The target was a gamma-glutamylcyclotransferase from Ulvibacterium, possibly a single domain of the protein. Its binding site combined helical surfaces with loops and was rich in tyrosine. The binder was a nanobody, numbered sequentially along its chain.

Target sequence: MEYLFTYGTLQENEIQLNLFKRKLKGDKDILKGYLLSKNRVYGRYPTVSKTDDTLDSVIGMAYELTPLELKKADAYEGEGYERHRVVLASGKTAWAFMERLD

Starting nanobody: EVQLQASGGGFVQPGGSLRLSCAASGSTSGINQMGWFRQAPGKEREFVSAISLGSDPFSYYADSVKGRFTISRDNSKNTVYLQMNSLRAEDTATYYCAPWVPQLFVSEYDYWGQGTQVTVSS

This is the structural model for those sequences.
């Protein structure tokens, strides 16, 4: 089983049922040392970015899912995102989607 | 900068059809997915449908429109379409197109262009 930390539309029941055919088990969690940027419009993607301030944090949801379900999340997030391994405040090691900066 | 223009709205009787267009001009660099959204009077804006613009096209539909609406694209014209069939009174709304961003909830979009009005009544 894998963990996915999400701060976006993957939290919505309709999206989960469409992608995974089930509602994922998830809990509120915190990604410390990052800031959420959702002020972008047109050609930029909301993302979380590592900062110099260890007091920065992002509130989101950590969902338990299978490796196959994680690949479905990759397709949903699309080419503008890539996932990175993070450690959450709960101690869980999880994936988080961040803007691809290639 | 990109400019998105939604058009094709109108008046139609229940059971009728309309086709909406979303034409993009200017720079479309960095836009990977396009979405249709709608807002009825007195209601919050809601997601309708989205389509990828890449080489592996895929599309999503809100449950309320599945089977009745079809999203499509013509990349040579930088245009996305919404074919709306079997229209019902509850489809009456202003329809908007915008880049669809998976990490951005509908309430978090900070800019909307002008929409196109769809009115379904007898």
């Amino acid at each position: 089983m894998e963990y996915l930390f999400t701060y976006g539309t993957l939290q919505e029941n309709e999206i989960q049922l469409n992608l995974f055919k089930r509602k994922l088990k998830g809990d509120k969690d915190i990604l410390k040392g990052y800031l959420l940027s959702k002020n972008r419009v047109y050609g930029r993607y909301p993302t979380v970015s590592k900062t110099d301030d260890t007091l920065d944090s992002v509130i989101g949801m950590a969902y338990e899912l299978t490796p196959l379900e994680l690949k479905k999340a990759d397709a949903y997030e699309g080419e503008g995102y890539e996932r990175h391994r993070v450690v959450l405040a709960s101690g869980k090691t999880a994936w988080a989607f961040m803007e691809r900066l290639d | 900068e990109v400019q998105l223009q939604a058009s094709g709205g109108g008046f139609v009787q229940p059971g009728g059809s309309l086709r909406l267009s979303c034409a993009a001009s200017g720079s479309t660099s960095g836009i990977n997915q396009m979405g249709w959204f709608r807002q009825a009077p007195g209601k919050e804006r809601e997601f309708v449908s989205a389509i990828s613009l890449g080489s592996d096209p895929f599309s999503y539909y809100a449950d309320s429109v599945k089977g009745r609406f079809t999203i499509s694209r013509d990349n040579s014209k930088n245009t996305v379409y919404l074919q709306m069939n079997s229209l019902r009174a509850e489809d009456t709304a202003t329809y908007y197109c915008a880049p669809w961003v998976p990490q951005l909830f509908v309430s978090e979009y900070d800019y909307w262009g002008q929409g196109t009005q769809v009115t379904v009544s007898s």

Nothing was measured in the lab; every structure and effect was computed. In the starting model, the binder's CDR3 loop lay against target residues Tyr7 to Thr9, Pro46 and Tyr76, while CDR1 met target Tyr45.

The first mutant carried p.Val101Asp in CDR3, and the predicted outcome for binding was a large improvement. Valine had rested against target Tyr45 and Pro46. Aspartate kept the Pro46 contact and reached target Tyr81, hydrogen-bonding to it. Although binder Pro99 and Tyr111 left target Tyr42, a polar side chain appeared to suit this spot near a tyrosine hydroxyl and the target's basic Arg40. This mutant became the running best.

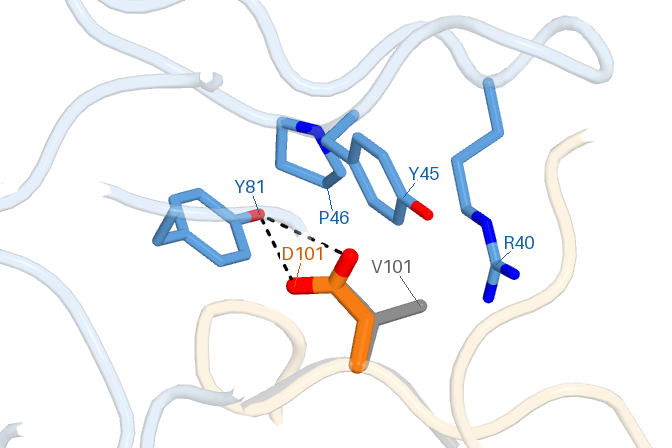
The p.Val101Asp substitution near target Arg40, Tyr45, Pro46 and Tyr81, with the old side chain gray, the new one orange and target residues blue. Throughout, dashed lines are the polar contacts of just the one model drawn; the text follows the consensus of the predictions, so the two can differ.

In the modelled complex, p.Trp100Val/p.Ser107Gly bound about as favorably as the running best. Binder Trp100 had leaned on target Tyr76, whereas valine made no lasting contact, and position 107 made none in either form. The large ring seemed dispensable, but neither CDR3 substitution was kept.

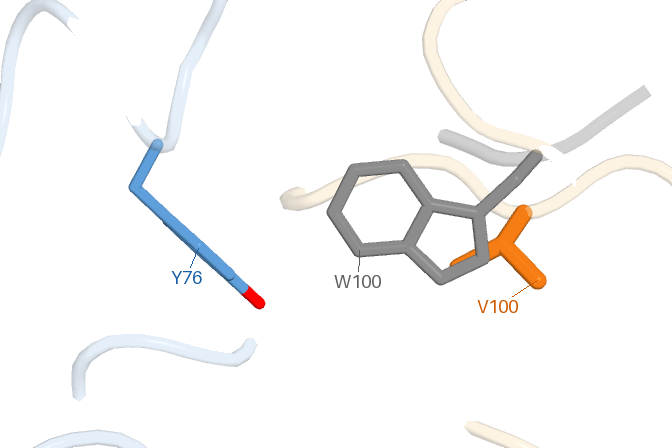
The p.Trp100Val substitution beside target Tyr76.

The binder with p.Asn32Ser was predicted to match the running best. The shorter CDR1 side chain still touched target Tyr45 but lost its hydrogen bond there, suggesting that this bond contributed little. Asn32 stayed.

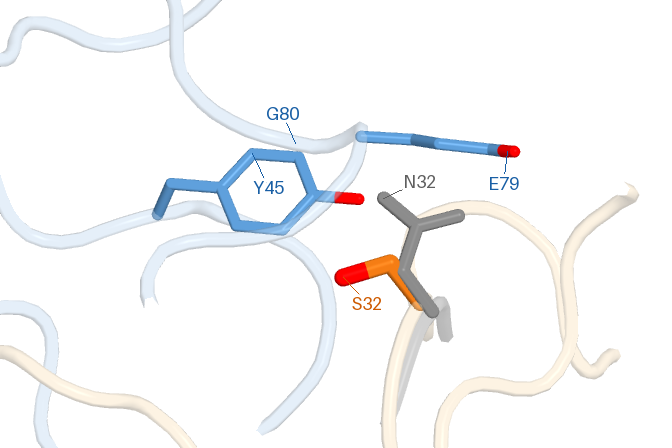
The p.Asn32Ser substitution with target Tyr45, Glu79 and Gly80.

In the p.Ser29Asp mutant, computed recognition of the target was intact. This CDR1 serine had only grazed target Gly43, and aspartate found no stable partner, as might be expected at the rim of an interface. It was not adopted.

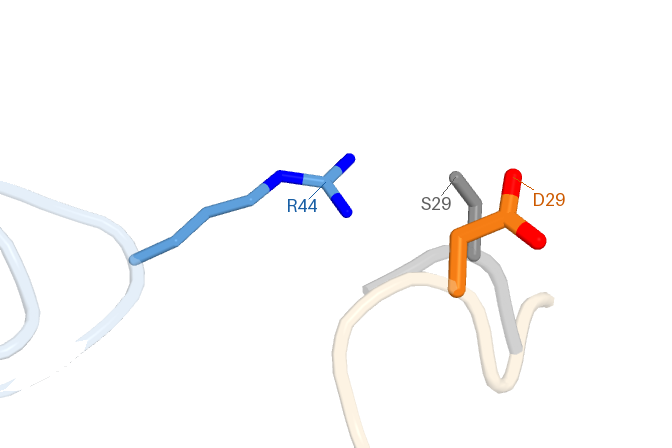
The p.Ser29Asp substitution near target Arg44.

Next came p.Gly30Thr/p.Gly54Arg/p.Asp56Glu, with a steep decline in predicted binding. The backbone of binder Gly30 had hydrogen-bonded to target Tyr45, while CDR2 residues Gly54 and Asp56 lay near target Glu79. The mutant could not be placed reliably. Replacing two glycines may have strained the loops, but the three effects could not be separated.

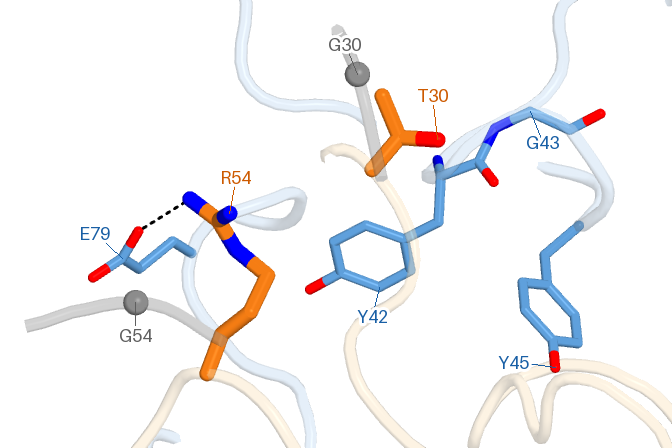
The p.Gly30Thr and p.Gly54Arg substitutions with target Tyr42, Gly43, Tyr45 and Glu79.

Modelled with the target, p.Gly30Tyr/p.Trp100Thr/p.Asp101Gln bound far less favorably than the running best, and its position was uncertain. The replaced residues had contacted target Tyr45, Tyr76 and Tyr81, respectively. Losing the binder's Asp101 was one plausible cause among three.

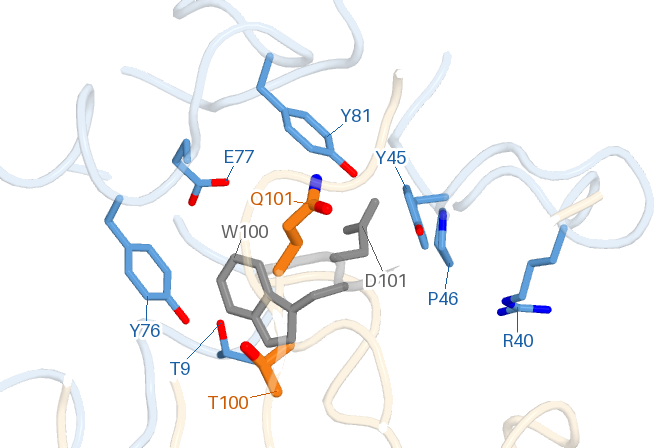
The p.Asp101Gln and p.Trp100Thr substitutions near target Arg40, Pro46, Tyr76 and Tyr81.

The binder with p.Asp56Asn/p.Pro99Glu/p.Trp100Tyr was predicted to underperform the running best badly, with no dependable binding geometry. Asparagine removed a negative charge near target Glu79, and tyrosine kept a ring at the position facing target Tyr76. Suspicion therefore fell on binder Pro99, whose backbone had bonded to target Arg40 and whose rigidity may have shaped CDR3, though it was not tested alone.

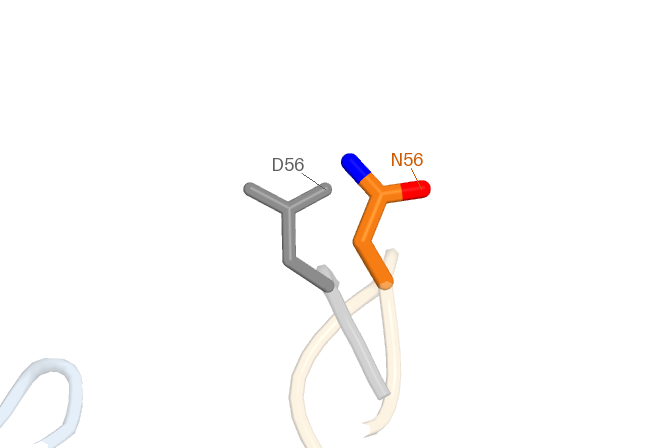
The p.Asp56Asn substitution laid onto the earlier design's pose, with no target residue close enough to draw.

In the p.Gly30Trp/p.Trp100Val mutant, predicted recognition was better. Binder Trp30 retained the backbone hydrogen bond to target Tyr45 and laid its broad ring against target Tyr42 and Gly43, a surface glycine could not cover. Val100 again gave up target Tyr76. Because that valine had been neutral in an earlier pair, the tryptophan was the likelier source of the gain. Both substitutions entered the running best.

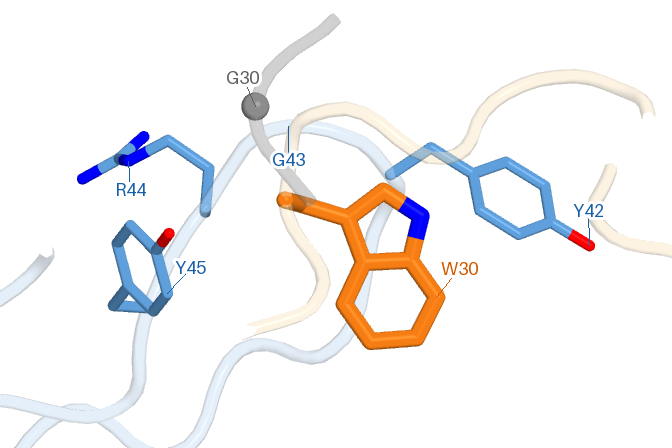
The p.Gly30Trp substitution with target Tyr42, Gly43, Arg44 and Tyr45.

The binder then received p.Asn32Ser/p.Asp56Pro/p.Pro57Asp, and computed binding improved. Ser32 dropped the asparagine's contacts with target Tyr45 and Glu77. In CDR2, Pro56 settled against target Ala75, where aspartate had only brushed target Glu79, and position 57 stayed out of contact. A small nonpolar ring may have suited this spot better than an acid near another acid, though no single substitution could be credited. All three were carried forward.

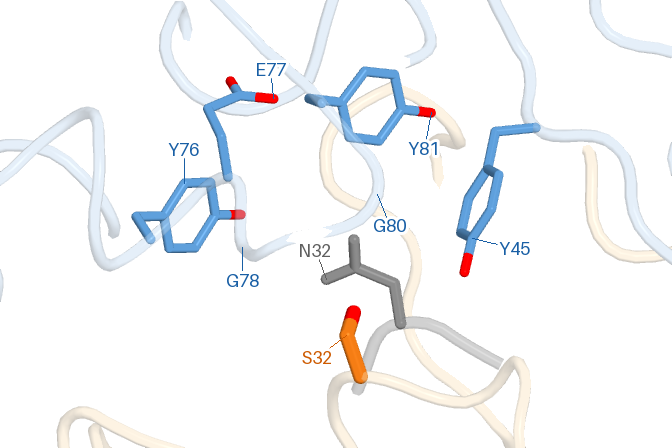
The p.Asn32Ser substitution near target Tyr45, Tyr76, Glu77 and Tyr81.

In the modelled complex, p.Pro102Asn bound much less favorably than the running best and had no reliable placement. Binder Pro102 had made backbone hydrogen bonds to target Thr9 while nestling against target Tyr76, Glu77 and Tyr81. Proline probably both filled this space and held the CDR3 backbone in register, which a flexible, polar asparagine would do poorly.

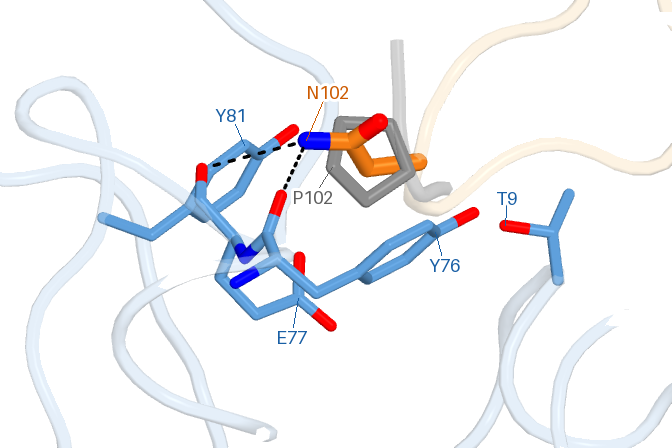
The p.Pro102Asn substitution among target Thr9, Tyr76, Glu77 and Tyr81.

The binder with p.Pro56Leu/p.Phe58Tyr was expected to fall far short of the running best, and its orientation was unresolved. Both CDR2 residues had touched target Ala75, with Phe58 also meeting target Tyr76. Extra bulk, a looser backbone or a buried hydroxyl could each have disturbed this patch.

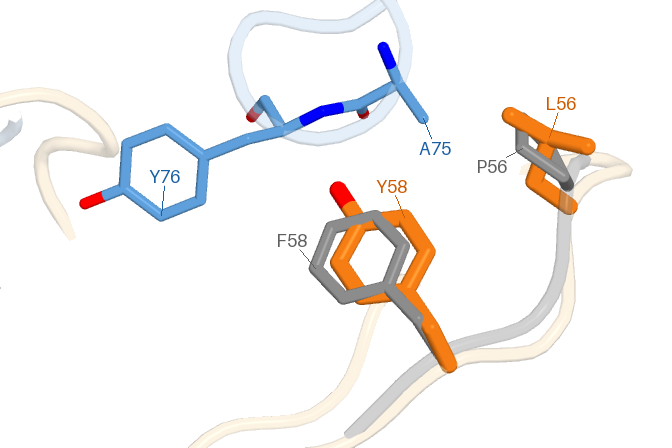
The p.Phe58Tyr and p.Pro56Leu substitutions laid onto the earlier design's pose, beside target Ala75 and Tyr76.

In the p.Pro99Asp/p.Glu108Tyr mutant, computed recognition was much poorer, with no trustworthy model of the complex. Binder Glu108 had formed a salt bridge with target Lys38, which tyrosine could not replace. Pro99 had no persistent target contact by then, so any cost of losing it probably came through loop shape.

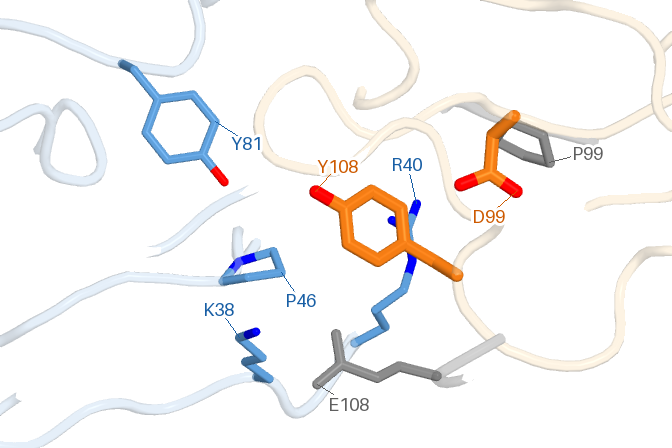
The p.Glu108Tyr and p.Pro99Asp substitutions laid onto the earlier design's pose, near target Lys38, Arg40, Pro46 and Tyr81.

With p.Phe105Pro in CDR3, the predicted outcome was a sharp decline. Phenylalanine had covered target Gly8, Thr9 and Glu12, whereas proline scarcely reached Thr9. Binder Asp101 also lost target Tyr81, suggesting that the smaller, more restrictive residue had disturbed the rest of the loop.

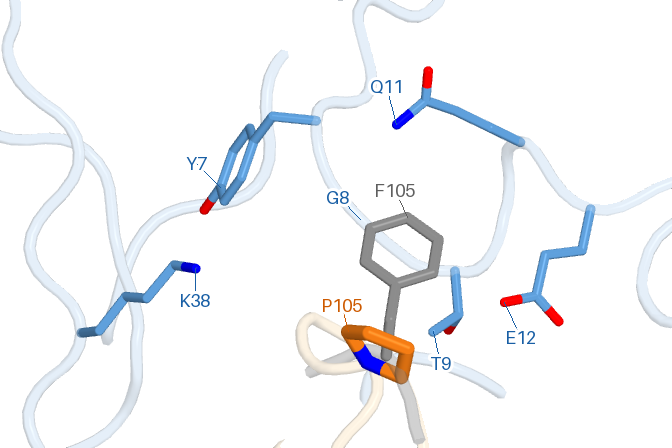
The p.Phe105Pro substitution near target Gly8, Thr9, Glu12 and Lys38.

Modelled with the target, p.Asp101Tyr bound about as favorably as the running best. Tyrosine gave up target Pro46 and Tyr81, but lay against target Arg40 and Tyr45 and hydrogen-bonded to the arginine. One set of contacts apparently compensated for the other, so a negative charge was not essential here. Asp101 was retained.

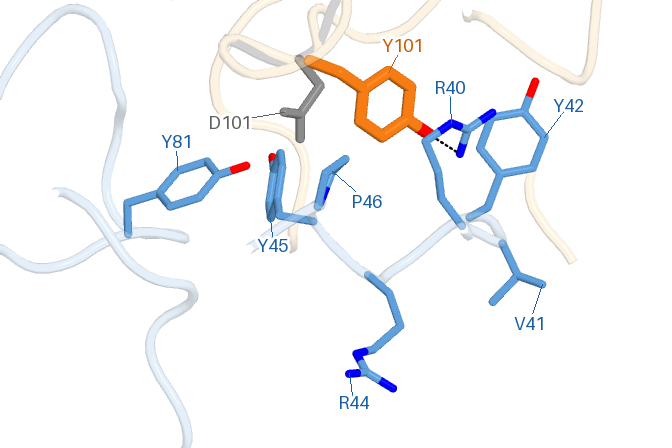
The p.Asp101Tyr substitution with target Arg40, Tyr45, Pro46 and Tyr81.

The binder with p.Gln33Lys/p.Asp101Val/p.Gln103Arg was predicted to underperform the running best severely and could not be positioned with confidence. Binder Gln33 had hydrogen-bonded to the backbone of target Tyr76, and Gln103 to target Glu77 while fitting against target Tyr7, Pro46 and Tyr81. Long, charged replacements may have fitted poorly, and valine also undid the earlier gain at position 101.

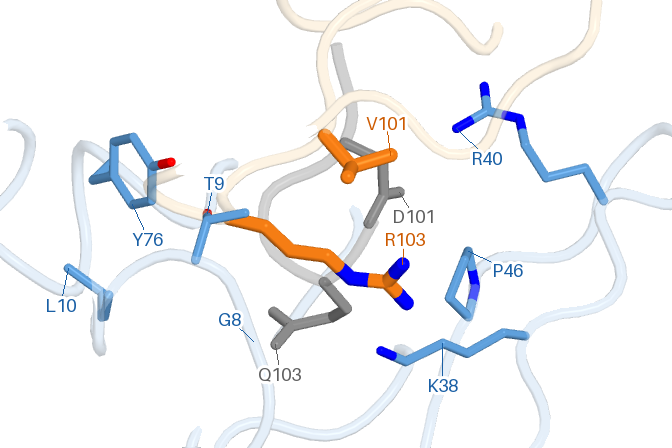
The p.Gln103Arg and p.Asp101Val substitutions laid onto the earlier design's pose, near target Thr9, Arg40, Pro46 and Tyr76.

In the p.Ser27Thr/p.Asp101Asn mutant, predicted recognition was poorer. Binder Asn101 preserved the aspartate's contacts, including the hydrogen bond to target Tyr81. In CDR1, however, Thr27 lacked the serine's contact with target Tyr42, and binder Trp30 lost both that tyrosine and its bond to target Tyr45. The pair was dropped.

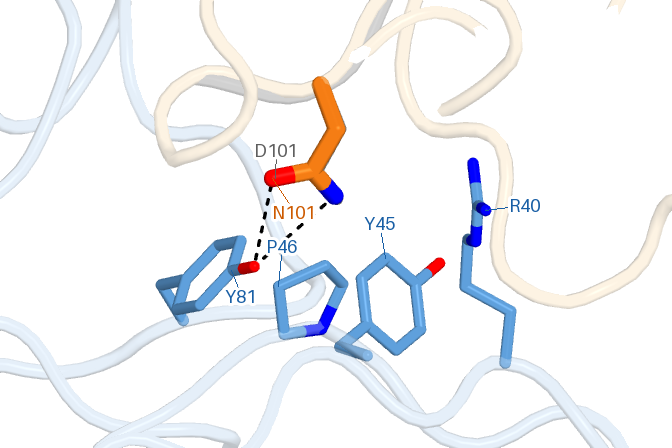
The p.Asp101Asn substitution with target Arg40, Tyr45, Pro46 and Tyr81.

When p.Ser27Thr was made alone, computed binding was essentially unchanged. Threonine touched target Tyr42 as serine had, and was not kept. This pointed to Asn101, or the combination, as the cause of the preceding decline. Perhaps asparagine lost an attraction to target Arg40 without gaining tyrosine's compensating contacts, although no salt bridge had been seen there.

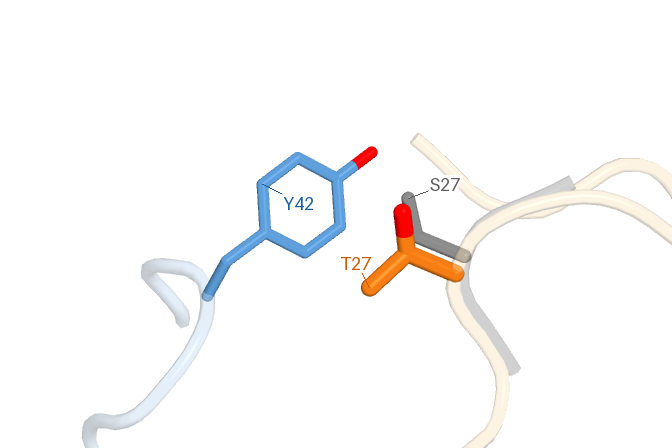
The p.Ser27Thr substitution beside target Tyr42.

In the modelled complex, p.Gln103Ser/p.Glu108Gln bound far less favorably than the running best, without a dependable pose. Serine was probably too short to reproduce the binder glutamine's fit and its bond to target Glu77, while Gln108 lacked the charge to pair with target Lys38. Either loss could have been responsible.

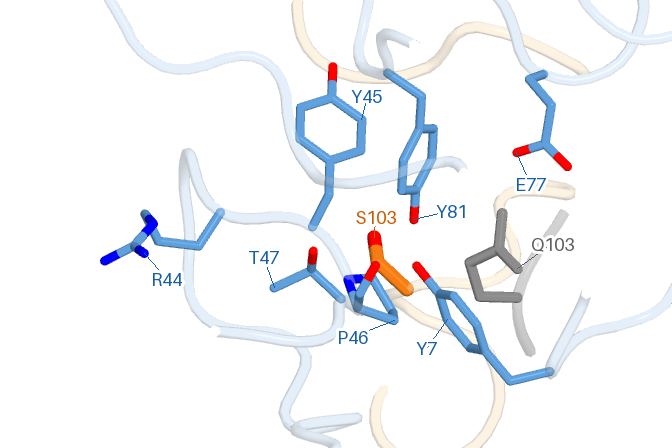
The p.Gln103Ser substitution laid onto the earlier design's pose, near target Tyr7, Pro46, Glu77 and Tyr81.

The binder with p.Leu104Tyr was predicted to trail the running best by a wide margin. Leucine had rested on target Lys38 and Arg40, whereas tyrosine met Lys38 and Pro46. Despite some new contacts elsewhere, binder Gln33 and Tyr60 lost target Tyr76, and binder Phe58 lost target Ala75. The larger ring may have tilted the nanobody away from that helix.

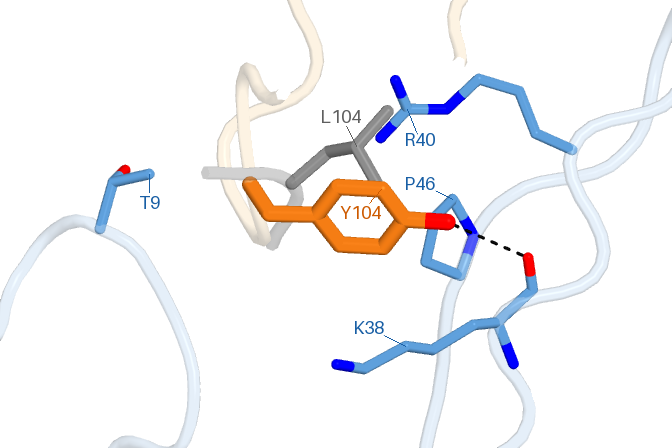
The p.Leu104Tyr substitution with target Thr9, Lys38, Arg40 and Pro46.

The overall best design carried p.Gly30Trp/p.Asn32Ser/p.Asp56Pro/p.Pro57Asp/p.Trp100Val/p.Asp101Overall its interface was confidently modelled, and it was predicted to bind far better than the starting nanobody.

Final nanobody: EVQLQASGGGFVQPGGSLRLSCAASGSTSWISQMGWFRQAPGKEREFVSAISLGSPDFSYYADSVKGRFTISRDNSKNTVYLQMNSLRAEDTATYYCAPVDPQLFVSEYDYWGQGTQVTVSS

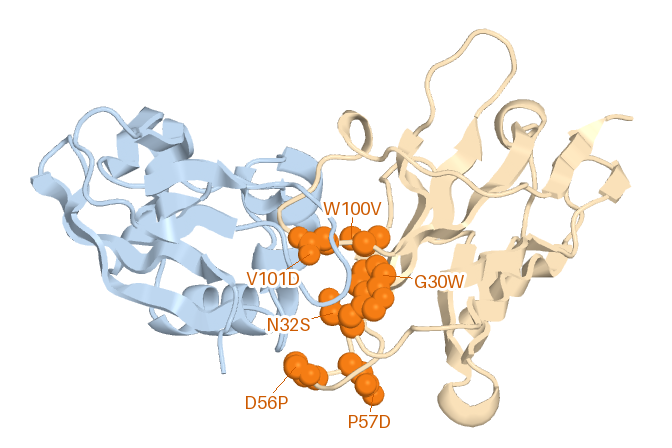
The whole final complex, with the target pale blue, the binder pale orange and side chains differing from the start as orange spheres.

The predictions favored an interface carried by binder residues 101 to 105. Position 101 did best with aspartate reaching target Tyr81 or tyrosine reaching target Arg40, rather than valine or, probably, asparagine. Single substitutions supported proline at 102 against target Thr9, leucine at 104 against target Lys38 and Arg40, and phenylalanine at 105 over target Gly8 to Glu12. Combined substitutions suggested, less firmly, keeping binder Pro99, a glutamine at 103 for target Glu77 and an acid at 108 for target Lys38.

Around that core, the models favored tryptophan at binder position 30 against target Tyr42, and nonpolar rings at 56 and 58 against target Ala75 and Tyr76. Binder positions 27, 29, 32, 100 and 107 tolerated some change. The predictions argued against loosening the CDR3 backbone, shrinking its contacting side chains at 103 and 105, or crowding position 104 with a tyrosine.